The target was a bacterial toxin, or possibly one domain of it, and the binder was an antibody Fv. Every structure and binding outcome here came from computation rather than experiment. Residues are numbered sequentially along each chain, not by an antibody numbering scheme.

Target sequence: MYEWDEDKEARNRAKHRIGFSSVWQFEWDTAVYERDDRYDYGEERFRAFGYIGERPFCLVYTPRGENLRIISLRPMHEKEARRYGISKR

Starting design: VH: QVQLVESGGGVVKPGGSLRVSCVVSGFTFSSYGMHWVRQAPGKGLEWVSSISRSGRVTNYAESVKGRFTISRDNAKNSLYLQMNSLRAEDTAVYYCARTFPILGIGGGLDPWGQGTLVTVSS VL: QAVVTQPPSVSGAPGQRVIISCTGSGSNNIGNSFVHWYQQLPGTAPKLLIYGDSYRASGVPDRFSGSKSGTSASLAITGLQAEDEADYYCQSNIRNYPGVFGGGTKLTVL

Predicted starting complex, target first:
């Protein structure tokens, strides 16, 4: 199950032009996963790199019991896609 | 209850072709990504290929890219691996495996089939 | 390609504790991805043992435990039993989709 902060969702939509509800179409079964250690967030954060439709995305989330709390969702950059082995299709 | 059954292995000469299949039951096949993993006799596990639940996303190990094609038929609960231009180093037991079902903890494989042997020999 | 390294073999007497390591090499930081462990009994298919670094798969006894720190992950087996004699593989998603298997570790129960 997914959950999110509505203010964060609004900021994500403004910045990346995609809403968090698109996460229901995210292909977890072929995604690449990584712990998000870019900063000290005060919580465990993870990144998943995978597809929504034909396009690769970066999804940042935190596990919350049986739920995933969605923090951000954006298209992957080309250099990033090459680094993680996820090409456009 | 959950069952993955590989078939289609056999002996083939170098340069030949072979298709192995995996038929599944006991779960909703179209809800899961699938993988092929191989194991040469007396050696370790080597990931070969993966396919997303819809069949739209495929990935291949560099050693098989351009020679092997993964596909699936969700209506028949079947996964396939078409292997062309076979080489001696492709000799292995080929396992199909399902993606692990817990969201956000990905990359793991459960369950596995019992495998089918492909022997590439002159 | 990313490389994940395991010792080729470990051994222990019944009742003892053994640890099997899984280490990423080069620029690979195994601590930044999930690590899974598989048990392969002789003549059988691999079976998921530990997933997501430390969670036991269904039916796996608590004497099997997984942990991860920095550049390595570990599978610990306590109260070693004869039926634990098997090959053990780690799998990590270090910069390679869908992940990389270690070379495997043969556990011998003395």
């Amino acid at each position: 199950m997914y959950e999110w902060d509505e203010d964060k969702e609004a900021r994500n939509r403004a910045k990346h032009r995609i809403g968090f509800s698109s996460v229901w179409q995210f292909e977890w079964d072929t995604a690449v996963y990584e712990r998000d250690d870019r900063y000290d967030y005060g919580e465990e954060r993870f990144r998943a790199f995978g597809y929504i439709g034909e396009r690769p995305f970066c999804l940042v989330y935190t596990p919350r019991g049986e739920n995933l709390r969605i923090i951000s969702l954006r298209p992957m950059h080309e250099k990033e896609a090459r680094r993680y082995g996820i090409s456009k299709r | 209850q959950v069952q993955l059954v590989e078939s289609g292995g056999g002996v083939v000469k170098p340069g030949g072709s072979l298709r192995v299949s995996c038929v599944v039951s006991g779960f909703t096949f179209s809800s899961y990504g699938m993988h092929w993993v191989r194991q040469a006799p007396g050696k370790g596990l080597e990931w070969v290929s993966s396919i997303s639940r819809s069949g739209r996303v495929t990935n291949y190990a560099e050693s098989v890219k351009g020679r092997f094609t993964i596909s699936r038929d969700n209506a028949k609960n079947s996964l396939y691996l078409q292997m062309n231009s076979l080489r001696a180093e492709d000799t292995a037991v080929y396992y199909c495996a399902r993606t692990f079902p817990i969201l956000g903890i990905g990359g793991g494989l459960d369950p596995w089939g019992q495998g089918t042997l492909v022997t590439v020999s002159s | 390609q990313a490389v994940v390294t395991q010792p080729p073999s470990v051994s222990g007497a019944p009742g003892q504790r053994v640890i099997i390591s899984c280490t990423g090499s080069g620029s690979n930081n195994i601590g930044n991805s999930f690590v899974h462990w598989y048990q392969q009994l002789p003549g059988t298919a691999p079976k998921l043992l530990i997933y997501g670094d430390s969670y036991r798969a269904s039916g796996v006894p608590d004497r099997f435990s997984g942990s991860k720190s920095g550049t390595s992950a570990s599978l610990a087996i306590t109260g070693l039993q004869a039926e634990d004699e098997a090959d053990y593989y780690c799998q990590s998603n270090i910069r390679n989709y869908p992940g990389v298997f270690g070379g495997g570790t043969k556990l011998t129960v003395l």

In the starting model, the heavy chain gripped the target loop running from E27 to A31. Heavy-chain G33 and R53 made backbone hydrogen bonds with target D29, while heavy-chain R53 and R56 formed salt bridges with target D29 and E27, respectively. In CDR-H3, heavy-chain L103 lay against target Y2, W28 and L68.

The light chain covered the adjoining strand. Light-chain F34 rested on target Y33 and F46, and light-chain D53 paired with target R35. Light-chain Y97 hydrogen-bonded to the backbone of target D29 and lay along T30 to V32.

## Step 1: light-chain G99R

Scoring of light-chain G99R against the target placed it above the starting design. The CDR-L3 glycine had made no steady contact, whereas the arginine hydrogen-bonded to the backbone of target T30. Its long side chain carries hydrogen-bond donors at the tip, which plausibly let it reach this loop. The pose also shifted, bringing heavy-chain N59 into a hydrogen bond with the backbone of target I86 and easing a like-charge approach between heavy-chain R56 and target R89, so the gain may not have been purely local. This variant became the running best.

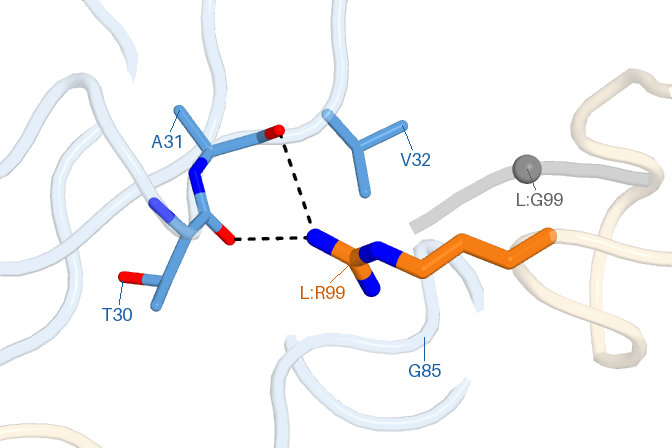
Light-chain G99R is shown with target T30, A31, V32 and G85, with the old side chain gray, the new one orange and target residues blue. In every panel, a dashed line is a polar contact in that particular model; the text follows the consensus of the predictions, so the two can differ.

## Step 2: heavy-chain L103G

Relative to the running best, heavy-chain L103G seemed in the model to strongly disfavor complex formation. The CDR-H3 leucine had nestled against target W28 and L68, but glycine only grazed L68. The salt bridge from heavy-chain R53 to target D29 also disappeared. In this design, the leucine apparently supplied hydrophobic cover that nothing else replaced.

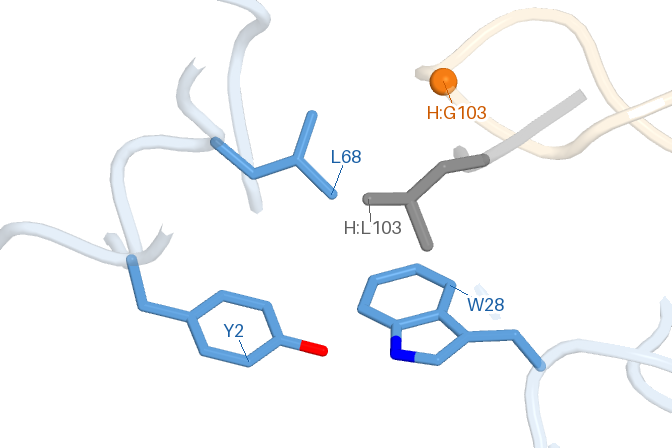
Heavy-chain L103G is shown with target Y2, W28 and L68.

## Step 3: heavy-chain G106A

The heavy-chain G106A mutant was predicted to bind about as well as the running best. The added methyl group turned a faint CDR-H3 contact with target Y33 into proper packing. There was evidently room for it, but it brought no clear benefit, and glycine was kept.

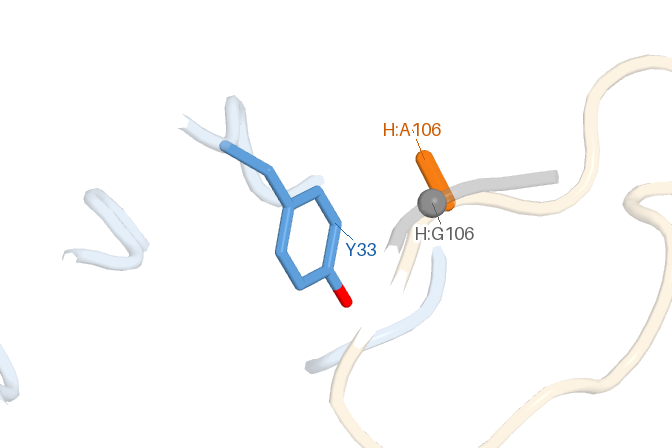
Heavy-chain G106A is shown with target Y33.

## Step 4: heavy-chain I105S

Heavy-chain I105S, when placed in the running best, shifted predicted binding sharply for the worse. The CDR-H3 isoleucine had only brushed target Y33, F46 and Y61, yet with serine the complex could not be modelled reliably. A small polar group may be a poor match for this aromatic patch, or the isoleucine may have helped shape its own loop.

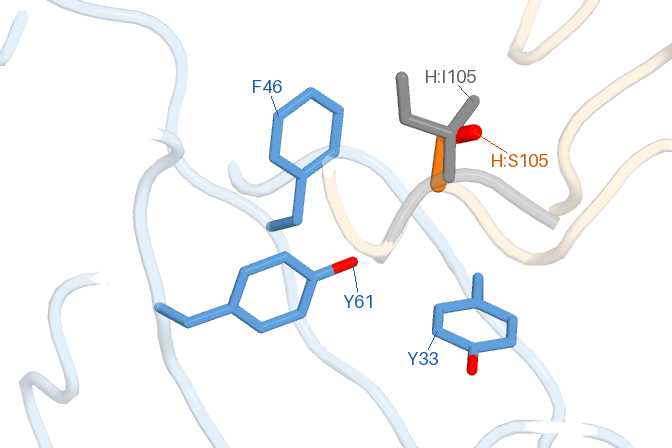
Heavy-chain I105S is shown with target Y33, F46 and Y61.

## Step 5: heavy-chain S52D

The likely effect of heavy-chain S52D was weaker predicted binding. The CDR-H2 serine had sat at the fringe of target E27, D29 and T30. Aspartate put a negative charge close to E27, and repulsion from this acidic loop was the probable cost.

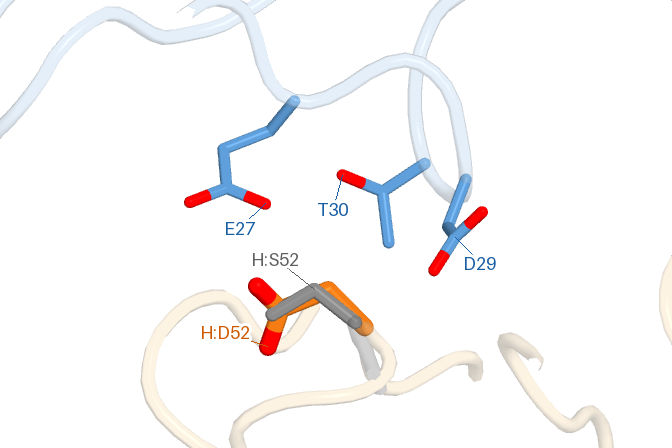
Heavy-chain S52D is shown with target E27, D29 and T30.

## Step 6: heavy-chain Y32F and light-chain F34W/R95G

Scoring of heavy-chain Y32F with light-chain F34W/R95G placed the variant below the running best. Heavy-chain position 32, in CDR-H1, remained marginal to target D29. In CDR-L1, tryptophan kept the phenylalanine's packing with target Y33 and F46 but not with E34 and R35. In CDR-L3, glycine removed a like-charge pairing with target R83, but also gave up packing there and a hydrogen bond to target Y84. Either light-chain replacement could have hurt, and the effects of the three could not be separated.

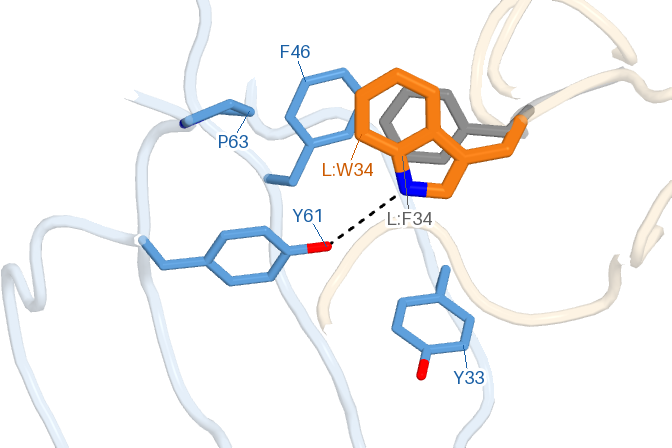
Light-chain F34W is shown with target Y33, F46, Y61 and P63, with the old binder laid onto the new pose.

## Step 7: light-chain R99M

Relative to the running best, light-chain R99M appeared to disfavor the modelled complex. Methionine is long and flexible but lacks arginine's donor groups, and the hydrogen bond to the backbone of target T30 was lost. Light-chain R95 gained a salt bridge with target E34, while heavy-chain R56 lost its own with target E27. Together with step 1, this suggested that the position needed arginine's polar tip as well as its reach.

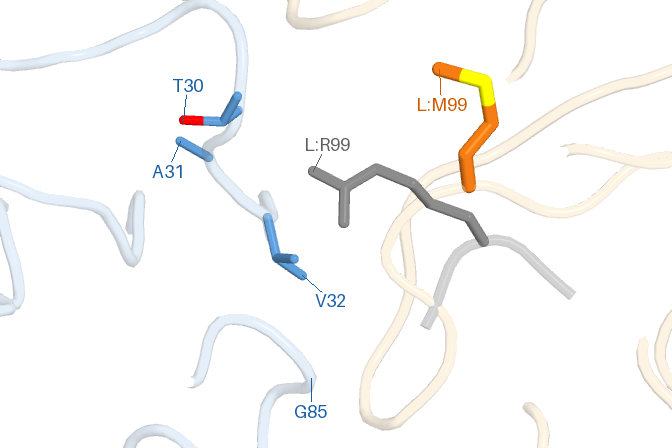
Light-chain R99M is shown with target T30, A31, V32 and G85.

## Step 8: heavy-chain G104W and light-chain F34D/P98R

The mutant combining heavy-chain G104W with light-chain F34D/P98R was expected to bind far less avidly than the running best. No trustworthy pose emerged. Previously, heavy-chain G104 had made a backbone hydrogen bond with target Y61, light-chain F34 had covered target Y33 to R35 and F46, and light-chain P98 had leaned on target G85. Crowding in CDR-H3, a charge against aromatic rings and the loss of a loop-stiffening proline were all possible causes.

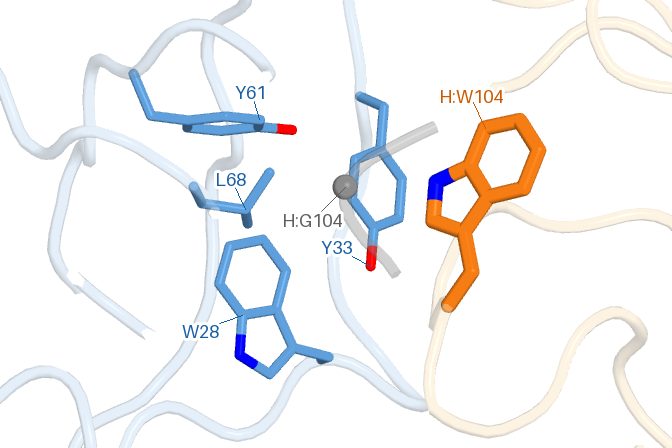
Heavy-chain G104W is shown with target W28, Y33, Y61 and L68, with the variant laid onto the earlier design's pose.

## Step 9: heavy-chain G33K/N59L and light-chain G52L

Heavy-chain G33K/N59L and light-chain G52L, when placed together in the running best, made predicted binding much worse. Again the complex could not be placed with confidence. Heavy-chain G33 had bonded through its backbone to target D29, heavy-chain N59 had bonded to the backbone of target I86, and light-chain G52 in CDR-L2 had skimmed target R35. Large side chains may not have fitted where the glycines stood, and leucine could not make asparagine's hydrogen bond, but no single cause was isolated.

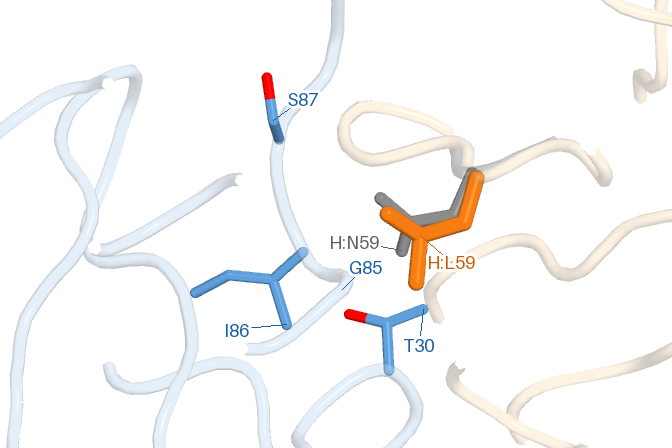
Heavy-chain N59L is shown with target T30, G85, I86 and S87, with the variant laid onto the earlier design's pose.

## Step 10: heavy-chain P101L

The likely effect of heavy-chain P101L was stronger predicted binding. The CDR-H3 proline had no lasting contact, whereas leucine settled against target W28 and Y33, whose rings suit a branched hydrophobic side chain. Heavy-chain L103 now lay against target E66 instead of W28 and L68, and light-chain G52 gained a backbone hydrogen bond with target R35. The bond from heavy-chain N59 to target I86 was lost, but the new packing apparently outweighed it. This variant became the running best.

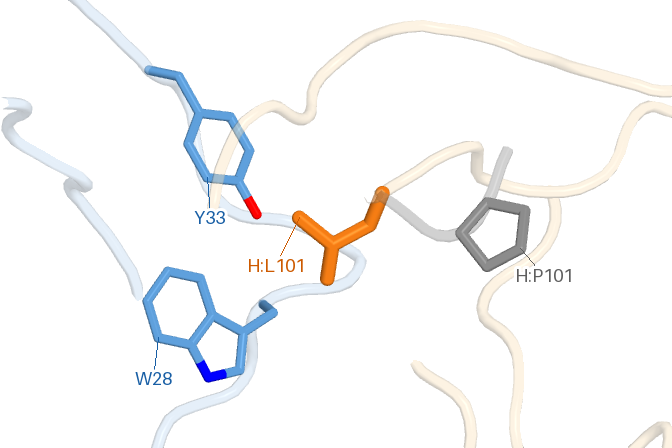
Heavy-chain P101L is shown with target W28 and Y33.

## Step 11: heavy-chain T99H

Scoring of heavy-chain T99H against the target placed it below the running best. Histidine, at the base of CDR-H3, kept the threonine's packing with target D29 and added a hydrogen bond to that residue's backbone. Light-chain R99 also gained a bond to the backbone of target A31. These contacts did not explain the decline, and threonine stayed.

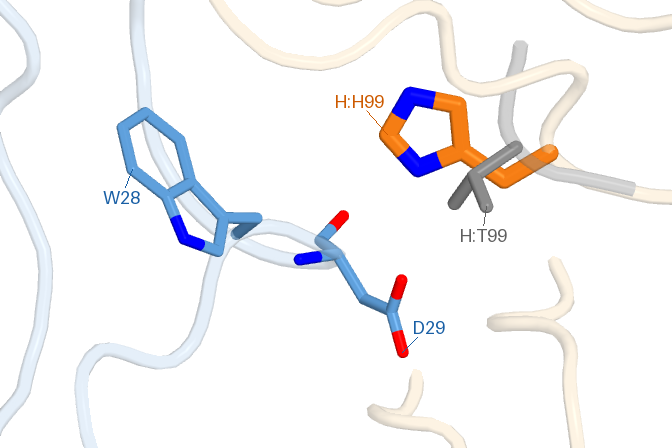
Heavy-chain T99H is shown with target W28 and D29.

## Step 12: heavy-chain T99H/L103G and light-chain I94V

Relative to the running best, heavy-chain T99H/L103G with light-chain I94V seemed in the model to favor complex formation. Heavy-chain H99 lay against target Y33 as well as D29. Heavy-chain G103 gave up the leucine's contact with target E66 and came only loosely near F46, P63 and L68. Light-chain position 94, in CDR-L3, had no steady contact either way.

Both heavy-chain replacements had been unfavorable alone, although L103G had been tried before heavy-chain L101 arrived. With L101 covering target W28, the second leucine may have become dispensable, and removing it may have let CDR-H3 accommodate histidine. This step alone could not apportion credit. All three replacements were carried forward.

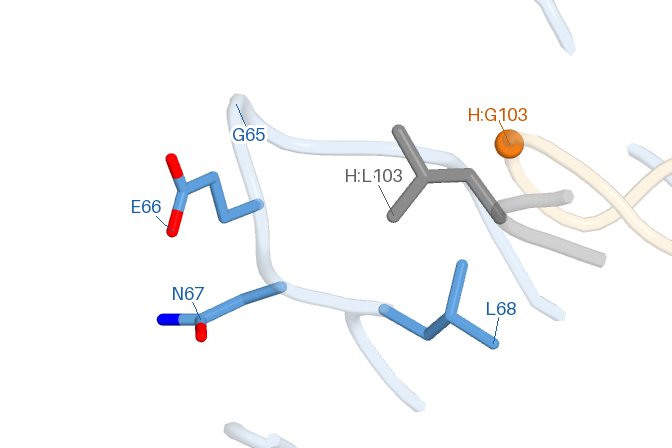
Heavy-chain L103G is shown with target G65, E66, N67 and L68.

## Step 13: light-chain S54N

The light-chain S54N mutant was predicted to bind much as the running best did. The CDR-L2 serine had no steady contact, and asparagine just reached target R35. Exchanging small polar residues at the rim seemed to matter little, and serine was retained.

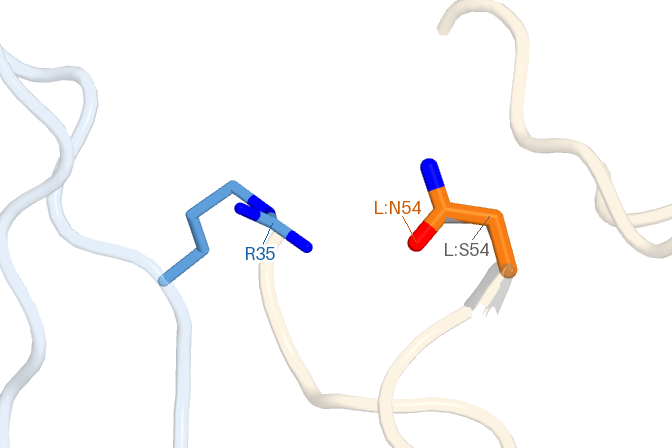
Light-chain S54N is shown with target R35.

## Step 14: light-chain S33A

Light-chain S33A, when placed in the running best, left predicted binding about where it was. Both serine and alanine made only glancing contact from CDR-L1 with target Y33 and E34, although light-chain N93 gained a hydrogen bond to the backbone of target Y33. The hydroxyl appeared unnecessary, but the replacement was not adopted.

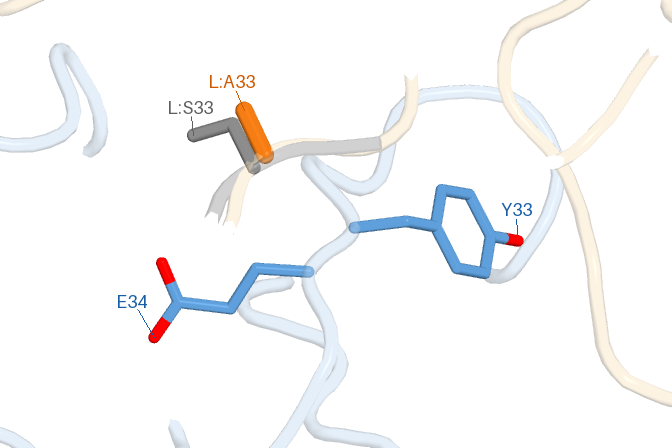
Light-chain S33A is shown with target Y33 and E34.

## Step 15: heavy-chain G103L

The likely effect of heavy-chain G103L was much weaker predicted binding. The restored leucine regained target W28 and L68, but heavy-chain L101 lost its packing with target Y33, heavy-chain I105 lost its packing with target F46, and light-chain G52 lost its bond with target R35.

This reversal isolated glycine as important in the remodelled loop, the opposite of step 2. A reasonable inference was that leucine at heavy-chain 103 helped while it alone covered target W28, but got in the way once heavy-chain L101 and H99 were present.

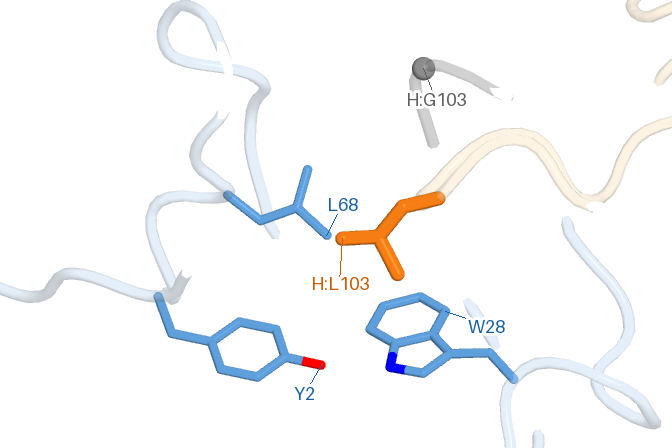
Heavy-chain G103L is shown with target Y2, W28 and L68, with the old binder laid onto the new pose.

## Step 16: heavy-chain T58S and light-chain F34I/R99S

Scoring of heavy-chain T58S with light-chain F34I/R99S placed the variant below the running best. Heavy-chain position 58, in CDR-H2, made no steady contact before or after. Light-chain I34 kept most of the phenylalanine's packing and added a backbone hydrogen bond with target Y33, but lost target R35. Light-chain S99 made neither of the arginine's bonds to the backbones of target T30 and G85, and the salt bridge from heavy-chain R56 to target E27 vanished. The pattern echoed step 7, making the missing arginine a suspect, though not the proven cause.

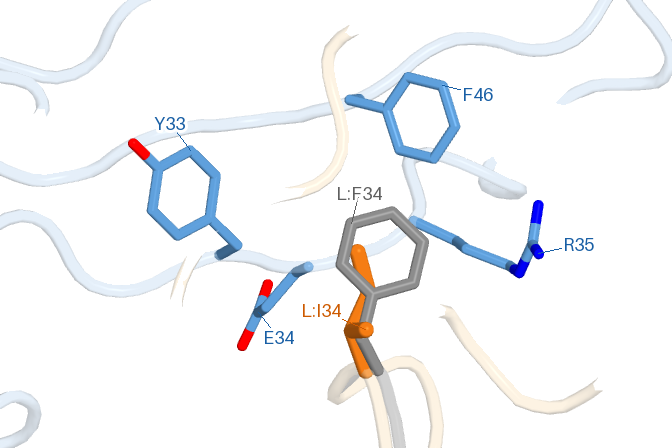
Light-chain F34I is shown with target Y33, E34, R35 and F46.

## Step 17: light-chain Y97E

Relative to the running best, light-chain Y97E appeared to favor the modelled complex. The CDR-L3 tyrosine had by now lost its starting contacts, and glutamate made no steady ones either. Neighboring light-chain P98 gained packing with target V32. The loop may have settled better, but direct contacts did not account for the gain. The replacement was kept.

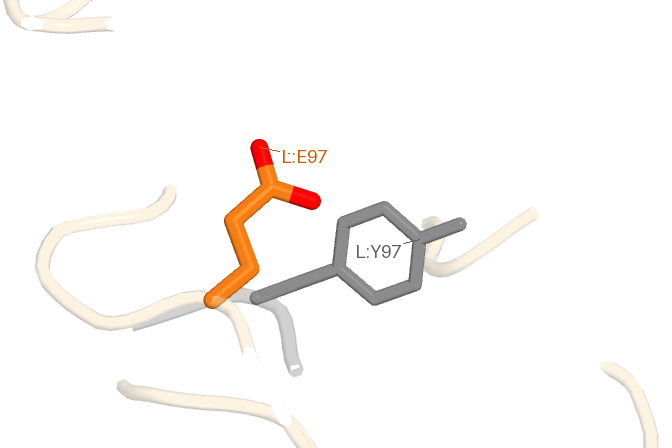
Light-chain Y97E is shown, with no target residue close enough to be drawn.

## The final design

The best design overall came from step 17 and carried heavy-chain T99H/P101L/L103G and light-chain I94V/Y97E/G99R. It was predicted to bind far better than the starting design, with a confidently modelled interface.

Final design: VH: QVQLVESGGGVVKPGGSLRVSCVVSGFTFSSYGMHWVRQAPGKGLEWVSSISRSGRVTNYAESVKGRFTISRDNAKNSLYLQMNSLRAEDTAVYYCARHFLIGGIGGGLDPWGQGTLVTVSS VL: QAVVTQPPSVSGAPGQRVIISCTGSGSNNIGNSFVHWYQQLPGTAPKLLIYGDSYRASGVPDRFSGSKSGTSASLAITGLQAEDEADYYCQSNVRNEPRVFGGGTKLTVL

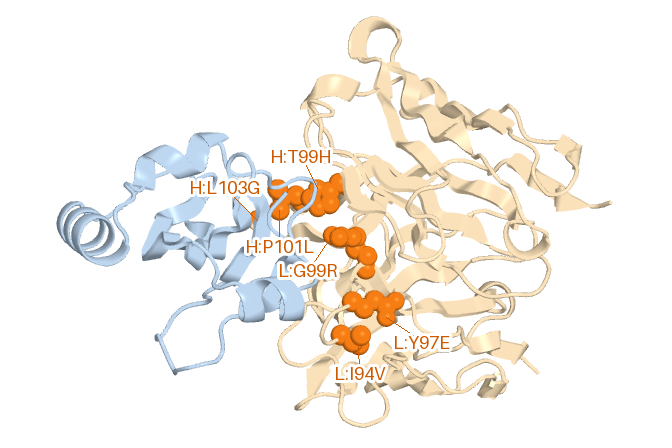
The whole final complex is shown with the target pale blue, the binder pale orange and the side chains that differ from the start as orange spheres.

## What the target wants

At the acidic target loop from E27 to T30, the predictions favored positive charges and hydrogen-bond donors. Heavy-chain R53 and R56 paired with target D29 and E27, and light-chain R99 reached the backbone of target T30. An acid at heavy-chain 52 was disfavored, as was every variant that replaced light-chain R99.

On the aromatic surface of target W28, Y33 and F46, they favored hydrophobic side chains at heavy-chain L101 and I105. Light-chain F34 also lay here, although it was never varied alone. Heavy-chain 103 needed leucine in the early loop but glycine alongside heavy-chain L101 and H99, so these positions were best judged together.

Along the strand, target R35 was held by a salt bridge from light-chain D53 and backbone bonds from light-chain N32 and G52. Glycines that bonded through their backbones, namely heavy-chain G33 and G104 and light-chain G52, looked safest left small, though that evidence came from combined replacements. Small changes at heavy-chain 106 and light-chain 33 and 54 were tolerated, while light-chain 97 favored glutamate over tyrosine without a steady contact. Overall, the predictions favored covering the aromatic patch without crowding CDR-H3, and an added contact was not enough by itself to improve a design.